Researcher: How can an antibody grip a surface that sets acidic side chains, costly to strip of water, beside hydrophobic ones that favor burial? The target is RcsF, an Rcs stress response protein from Motilimonas.

Target sequence: MRKTTLLSTCILVSFVSGCSNYRFHSNVDKENFEQYFKPSQVKVYEKAELAELNYIPLTTVEGSVCKQLEHEAKPTFADARTQARLAAADAGANGIIFSSCIETQDEVCIEATLCYGQAIKVAQ

Starting Fv: VH: EVKLVESGGGLVKPGGSLKLSCAASGFTFSKYFISWIRQTPEKRLEWVATINLPIDVIYYPDSVKGRFTISKDNARNTLYLQMSSLRSGDTALYYCTRSPTAMGRFLVWGQGTTVTVSS VL: DVLMTQTPLSLPVSLGDQASISCRSSQSLLKSNGNTYFEWYLQKPGQSPKLLIYKVSNRLSGVPDRFSGSGSGTDFTLKISRVEAEDLGVYYCFQYLNNQLTFGSGTKLEIK

The predicted pose of the binder on its target:
Amino acid sequence: MRKTTLLSTCILVSFVSGCSNYRFHSNVDKENFEQYFKPSQVKVYEKAELAELNYIPLTTVEGSVCKQLEHEAKPTFADARTQARLAAADAGANGIIFSSCIETQDEVCIEATLCYGQAIKVAQ
Amino acid sequence: EVKLVESGGGLVKPGGSLKLSCAASGFTFSKYFISWIRQTPEKRLEWVATINLPIDVIYYPDSVKGRFTISKDNARNTLYLQMSSLRSGDTALYYCTRSPTAMGRFLVWGQGTTVTVSS
Amino acid sequence: DVLMTQTPLSLPVSLGDQASISCRSSQSLLKSNGNTYFEWYLQKPGQSPKLLIYKVSNRLSGVPDRFSGSGSGTDFTLKISRVEAEDLGVYYCFQYLNNQLTFGSGTKLEIK
């Protein structure tokens, strides 16, 4: 019953104008909901903060957002950073250090944003 | 016009060295990823090296690591592949190619330059 | 390393036939971001490779709709509904998971 209520609420939000900005593949399921919140598991650090912490560098990650059609939303660096945090979580990280973001394009993406970061594991 | 042109291929003996060039034109070189991909005489496509120019990170497969080195000249919009300790298995047509990420959508390719390693 | 097993290696057809090419990866190419790190390339005689399909099923602009890509995780298929002379060449599957790039061995599409 409670899961049905949650599903109904998500469908109602999908009919409200705000849902047009989300890139969900399905209306409401637990897997998509967890993917939406998974980037928050990765804390953003500045280099200065890490001087006083024990951490292990894992890998460099890339987040990207692509606009293919003129009427689609303009890609933002914030969206690209969220994608990079998701990639860091997939790599087993609990932290990320962002290095740079750029705007770019190609034959598929008329506009795109890319952000790079170092995925890290910070000891607690 | 967006363009990549490879040069510097040739015939070389095993153990020798060769430096390939990839000249870029028609785009901001430093915003993209450039990869070297080779095609063997058997028509296999093999990844050789990638540079992520936005962050100056370079990737190599184990098969060439320690023998091949990517370098760049931003003023000339040119990427180089320095090849050392060459083997017969390095005989191939060497392409450079551009992608918006290091890792896919290879949308711009050069015509390739041939390297032949033979006694 | 991710292994890419492509079948068949040679696919003789008559013009107008349907063609089907399979590619299998040794591990899932799907990541949590919902992307599958898989592409199809065509190399026509005398040309460099050209991207046909990215992220499993997305045709590059200008690729005819007789080409369709499908698959999930580890198993991928390229179909050509009616083969034309311009479709002849070598088809490569490609994966780029975790900063490692691997092409399949290729499938040569050729006339019987």
């Amino acid at each position: 019953m409670r899961k049905t209520t949650l599903l109904s609420t998500c469908i109602l939000v999908s009919f409200v104008s705000g849902c047009s900005n989300y890139r969900f593949h399905s209306n409401v399921d637990k897997e998509n909901f967890e993917q939406y919140f998974k980037p928050s598991q990765v804390k953003v650090y500045e280099k200065a903060e890490l001087a006083e912490l024990n951490y292990i560098p894992l890998t460099t990650v890339e987040g990207s957002v692509c606009k293919q059609l003129e009427h689609e939303a303009k890609p933002t660096f914030a969206d690209a950073r969220t994608q990079a945090r998701l990639a860091a979580a997939d790599a087993g990280a609990n932290g990320i250090i962002f290095s740079s973001c750029i705007e770019t394009q190609d034959e598929v993406c008329i506009e795109a944003t890319l952000c790079y970061g170092q995925a890290i594991k910070v000891a607690q | 016009e967006v363009k990549l042109v490879e040069s510097g291929g040739g015939l070389v003996k095993p153990g020798g060295s060769l430096k390939l060039s990839c000249a870029a034109s028609g785009f901001t070189f430093s915003k993209y990823f450039i990869s070297w991909i080779r095609q063997t005489p058997e028509k296999r496509l093999e990844w050789v090296a990638t540079i992520n120019l936005p962050i100056d990170v370079i990737y190599y497969p184990d098969s060439v690591k320690g023998r091949f080195t990517i370098s760049k000249d931003n003023a000339r919009n040119t990427l180089y592949l320095q090849m050392s300790s060459l083997r017969s298995g390095d005989t191939a047509l060497y392409y450079c190619t551009r992608s918006p990420t290091a890792m896919g959508r290879f949308l711009v390719w050069g015509q390739g330059t041939t390297v032949t390693v033979s006694s | 390393d991710v292994l890419m097993t492509q079948t068949p290696l040679s696919l003789p057809v008559s013009l107008g036939d349907q063609a089907s090419i399979s590619c299998r990866s040794s591990q899932s190419l799907l990541k949590s971001n919902g992307n599958t790190y898989f592409e199809w390339y065509l190399q026509k005689p005398g040309q460099s490779p050209k991207l046909l399909i990215y992220k499993v099923s997305n045709r590059l602009s200008g690729v005819p709709d007789r080409f369709s890509g499908s698959g999930s995780g580890t198993d991928f298929t390229l179909k050509i509904s009616r083969v034309e002379a311009e479709d002849l060449g070598v088809y490569y599957c490609f994966q780029y998971l975790n900063n490692q790039l691997t092409f399949g061995s290729g499938t040569k599409l050729e006339i019987k």

Modeller: The site combines a strand face bearing target I102, L114 and Y116 with a loop carrying D106, E107 and V108. Numbering runs sequentially along each chain, not by an antibody scheme. All structures and binding effects here are computed, not measured.

Researcher: What does VH K31->H/P54->V do, in CDR-H1 and CDR-H2?

Modeller: It is predicted to strengthen binding. VH H31 trades lysine's hydrogen bond to the target E103 backbone for contact with I102. VH V54 keeps proline's contact with target I102 and adds Y116, which also gains a hydrogen bond from VH N52. Fuller coverage of this hydrophobic patch may help, though this mutant cannot separate the mutations. Both carry forward.

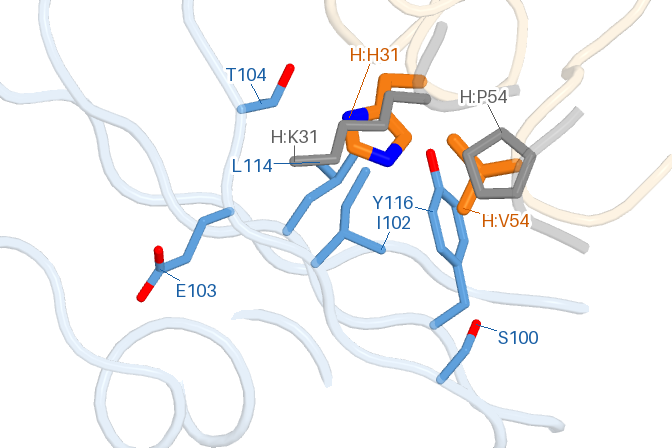
VH K31->H/P54->V near target I102, E103 and Y116, with old side chains gray, new ones orange and target residues blue. These views use one predicted model apiece and draw its polar contacts as dashes; the text counts only contacts that most of the models share.

Researcher: And VH L107->M, in CDR-H3?

Modeller: This mutant is superior by the score and becomes the best design so far. Leucine rests against target E107, while the longer, flexible methionine also reaches V108, plausibly burying more nonpolar surface.

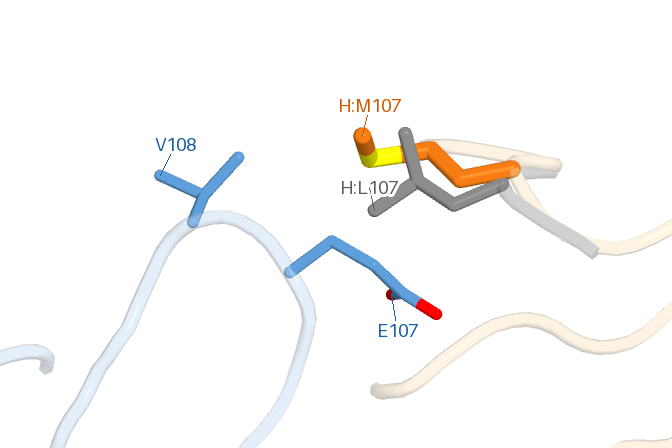
VH L107->M beside target E107 and V108.

Researcher: What about VH I58->E, in CDR-H2?

Modeller: Predicted binding is essentially unchanged. Neither side chain makes lasting contact with the target, so the new charge has no evident partner. Isoleucine stays.

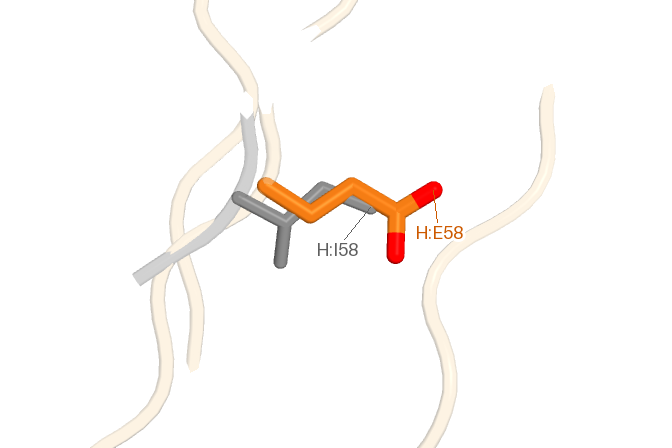
VH I58->E, with no target residue close enough to draw.

Researcher: How does VH N52->Y fare in the same loop?

Modeller: It is expected to be a much weaker binder, and is dropped. Asparagine lies against target Y116 and hydrogen-bonds to it. Tyrosine may be too bulky there, but the mutant has no reliable modelled pose to confirm that.

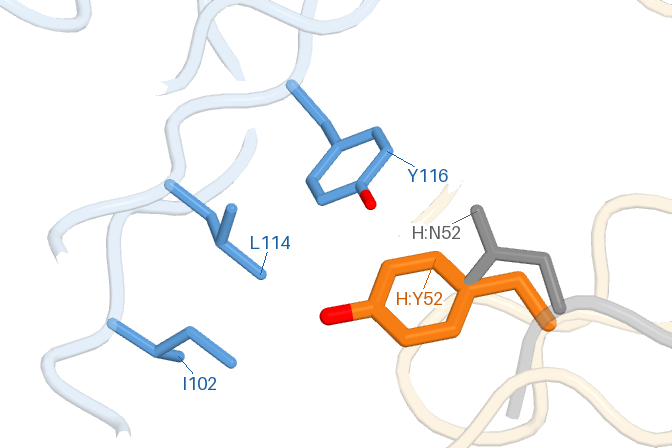
VH N52->Y near target I102, L114 and Y116.

Researcher: And VH R105->N, in CDR-H3?

Modeller: That is predicted to weaken binding greatly. Arginine forms a salt bridge with target D106 and lies along V108. Short, neutral asparagine holds neither contact, suggesting that reach and charge matter. Arginine remains.

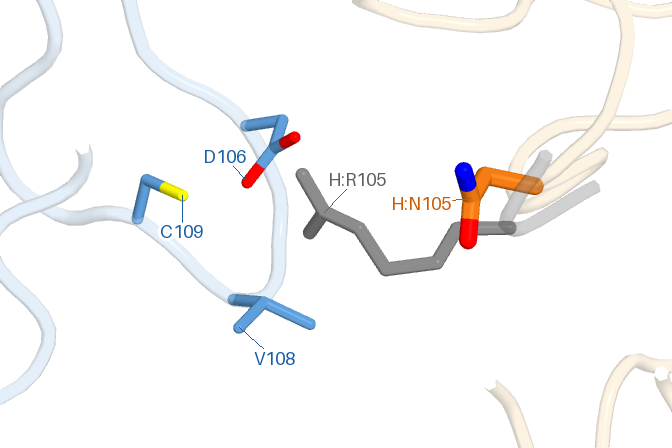
VH R105->N near target D106, V108 and C109.

Researcher: What happens with the reversion VH H31->K?

Modeller: The score is about level, so histidine stays. Lysine touches target I102 too, and restores the hydrogen bond to the E103 backbone without apparent benefit. This suggests that VH V54 supplied the earlier gain.

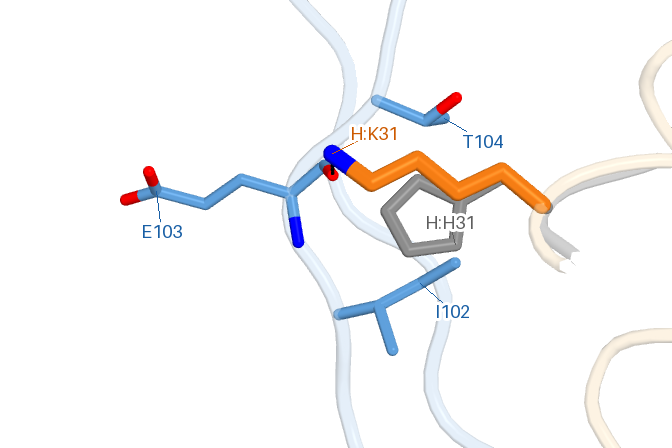
VH H31->K beside target I102, E103 and T104.

Researcher: What of VH F33->L/R105->F, in CDR-H1 and CDR-H3?

Modeller: The pair is inferior by the score and is set aside. VH F105 touches target D106 and V108 but cannot form a salt bridge, and VH M107 loses V108. At VH 33, phenylalanine grazes target E62 and Y116, leucine only Y116. The missing charge is a likely cause, although either mutation could contribute.

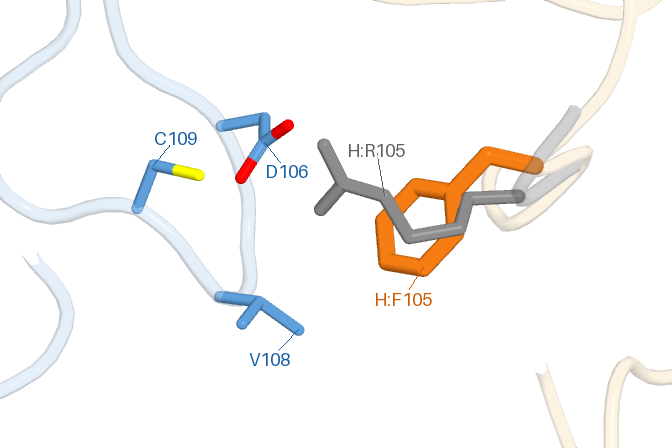
VH R105->F beside target D106, V108 and C109.

Researcher: And VH P100->L/M107->I, both in CDR-H3?

Modeller: Together they are predicted to strengthen binding, giving a new best design so far. Where proline meets only target D106, VH L100 spreads across T104, Q105, D106 and C109. VH I107 keeps target E107 but gives up V108. Leucine's broader fit may drive the gain, but neither mutation is tested alone.

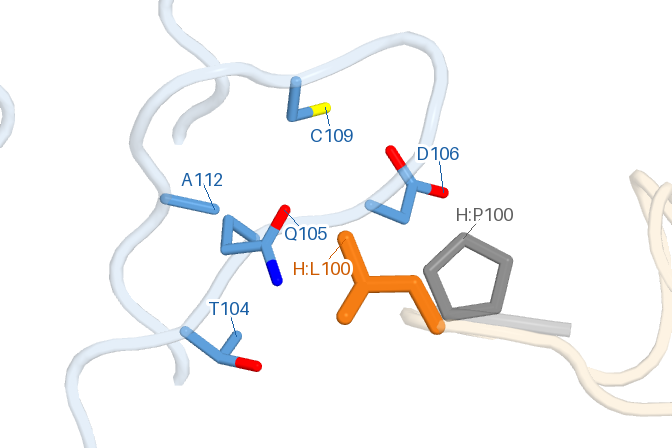
VH P100->L among target T104, Q105, D106, C109 and A112.

Researcher: What does the neighboring VH T101->S do?

Modeller: It makes little difference to predicted binding, and threonine stays. Threonine sits against target S64 and L114, whereas serine, a methyl group smaller, only brushes those and E62. VH L100 also loses target Q105. These contacts seem able to loosen at little cost.

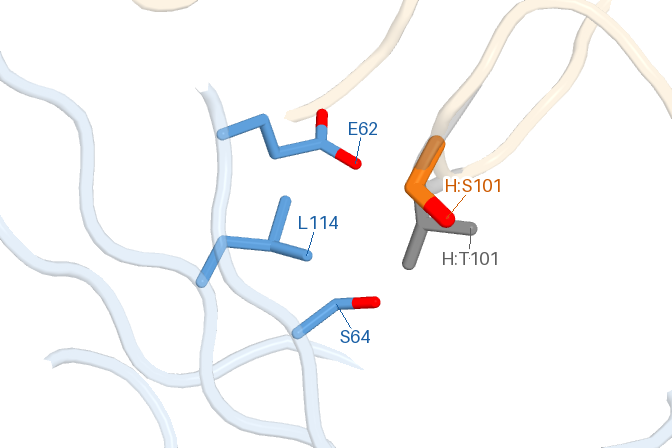
VH T101->S near target E62, S64 and L114, with the old binder laid onto the new pose.

Researcher: How about VH L53->P, in CDR-H2?

Modeller: A weaker binder is expected, so leucine stays. Neither residue steadily touches the target, yet VH T101 loses target S64. Proline restricts the backbone and may reshape the loop, but the contacts alone do not explain the decline.

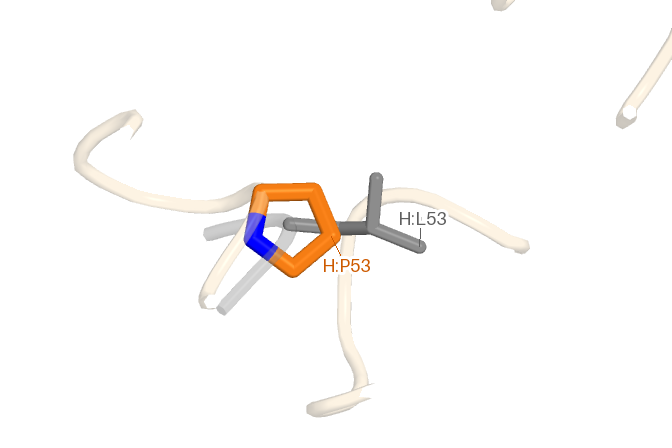
VH L53->P, with no target residue within drawing range.

Researcher: And the combination VH L53->P/I58->E?

Modeller: It is inferior by the score and is not kept. Both positions still lack stable target contacts, and VH T101 again loses target S64. Since the glutamate alone is neutral in effect, proline is the likely cause.

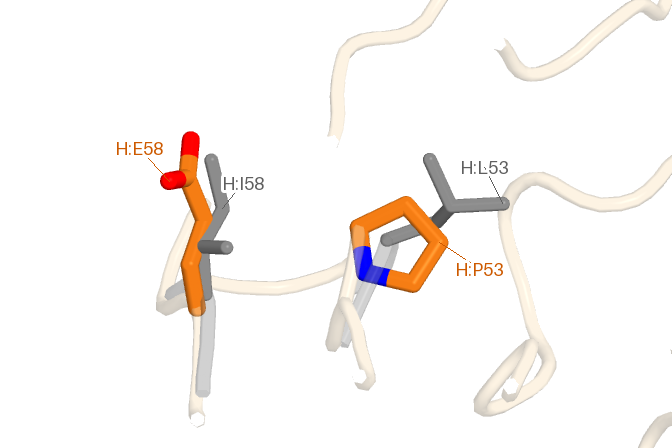
VH L53->P/I58->E, with no target residue near enough to show.

Researcher: What about VH V54->I?

Modeller: Expected binding is much the same. Both branched side chains cover target I102 and Y116, so the extra carbon apparently adds little. Valine is retained.

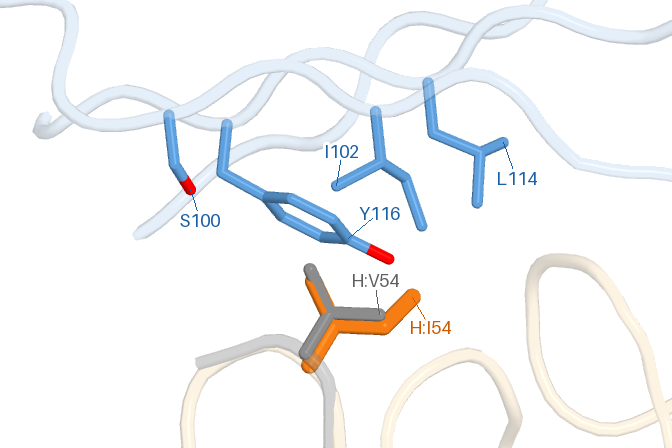
VH V54->I beside target S100, I102, L114 and Y116.

Researcher: And VH T101->K/I107->N?

Modeller: These are predicted to weaken binding sharply, and are discarded. VH K101 hydrogen-bonds to target S64 but loses L114. VH N107 still touches target E107 and adds a hydrogen bond, while VH H31 gains one to the E103 backbone. The new bonds may not repay the cost of burying polar groups, though neither mutation can be singled out.

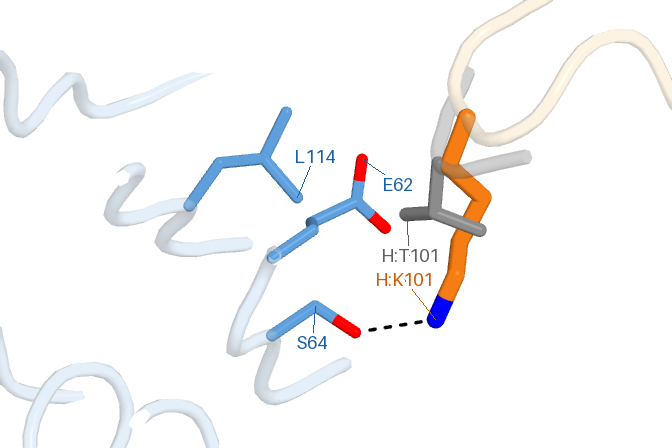
VH T101->K near target E62, S64 and L114.

Researcher: How does VH L53->P/A102->I fare, spanning CDR-H2 and CDR-H3?

Modeller: By the score it is inferior, so neither is adopted. Alanine only skims target E62, while VH I102 presses against it and forms a hydrogen bond through its own backbone. However, VH T101 loses target S64 and L114. VH P53, still without steady contact, is unfavorable alone, leaving isoleucine's effect uncertain.

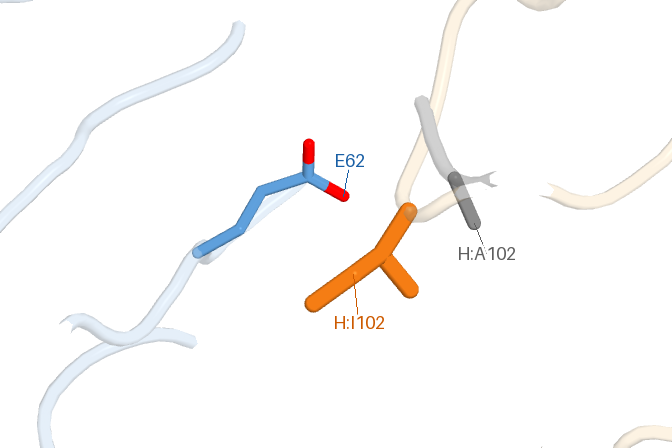
VH A102->I beside target E62.

Researcher: And VH L53->P/T101->S?

Modeller: This mutant is expected to be a weaker binder and is passed over. VH S101 exchanges threonine's contacts with target S64 and L114 for a hydrogen bond to E62, and VH P53 again holds no contact. Serine alone is tolerated, which points to proline.

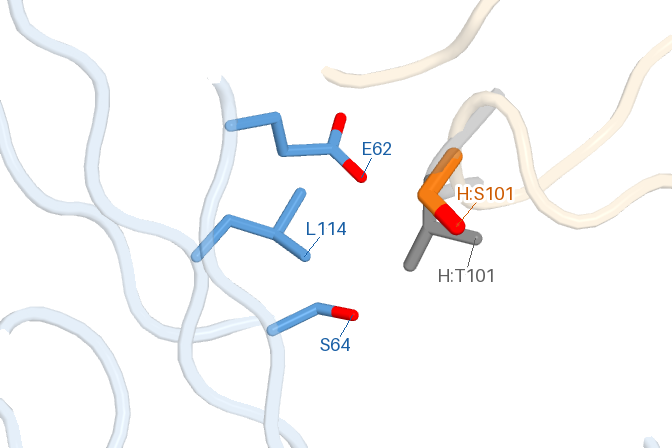
VH T101->S near target E62, S64 and L114.

Researcher: What about VH N52->D with the framework mutation VL Y54->L?

Modeller: Predicted binding weakens greatly. Beforehand, VH N52 hydrogen-bonds to target Y116, while VL Y54 hydrogen-bonds to Q68 and lies against V108. Aspartate brings negative charge toward an acidic site, and leucine lacks the hydroxyl. Either could hurt, but no trustworthy pose emerges to say which. Neither is kept.

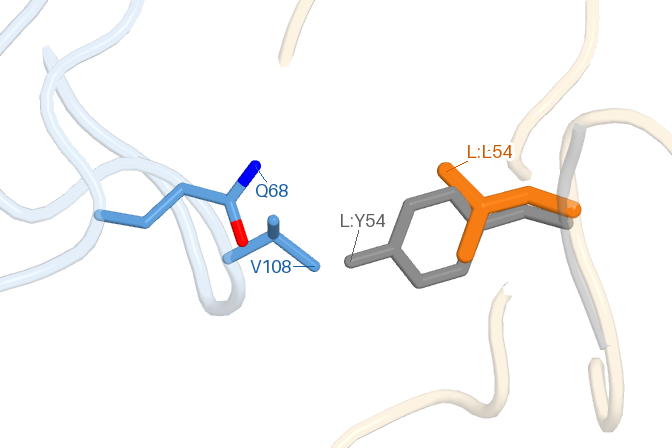
VL Y54->L near target Q68 and V108, with the mutant laid onto the earlier design's pose.

Researcher: Which design is best overall?

Modeller: The one carrying VH K31->H/P54->V/P100->L/L107->I. It is expected to be a much stronger binder than the start, and its interface is modelled with confidence.

Final sequence: VH: EVKLVESGGGLVKPGGSLKLSCAASGFTFSHYFISWIRQTPEKRLEWVATINLVIDVIYYPDSVKGRFTISKDNARNTLYLQMSSLRSGDTALYYCTRSLTAMGRFIVWGQGTTVTVSS VL: DVLMTQTPLSLPVSLGDQASISCRSSQSLLKSNGNTYFEWYLQKPGQSPKLLIYKVSNRLSGVPDRFSGSGSGTDFTLKISRVEAEDLGVYYCFQYLNNQLTFGSGTKLEIK

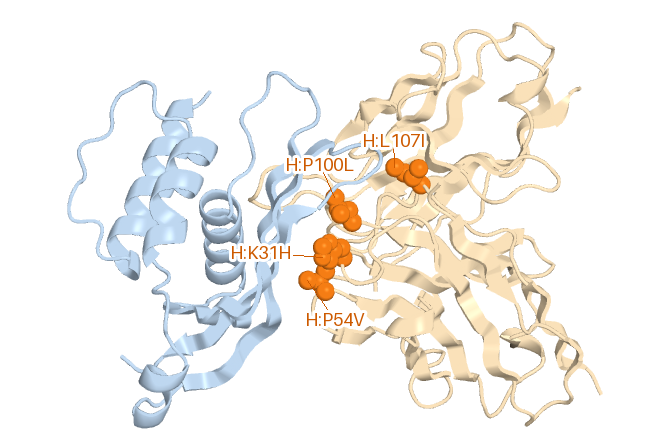
The whole final complex, with the target pale blue, the binder pale orange and side chains that differ from the start as orange spheres.

Researcher: What does this target want from a binder?

Modeller: The predictions favor positive charge at the acidic loop, with VH R105 pairing with target D106 and VH R98, never varied, with E107. They also favor nonpolar coverage: valine or isoleucine at VH 54, alongside VH I55, on the target's I102 and Y116 patch, and VH L100 with VH I107 against its loop.

Hydrogen bonds complete the modelled interface, from VH N52 to target Y116, VH Y32 to the Q105 backbone, VL Y54 to Q68 and VL S32 to D90. VH 31 accepts histidine or lysine, and VH 101 threonine or serine.

The predictions argue against proline at VH 53, tyrosine at VH 52 and losing the arginine at VH 105. They also disfavor VH K101 with VH N107, and VH D52 with VL L54, though only as pairs. Extra hydrogen bonds alone are no guarantee of stronger predicted binding.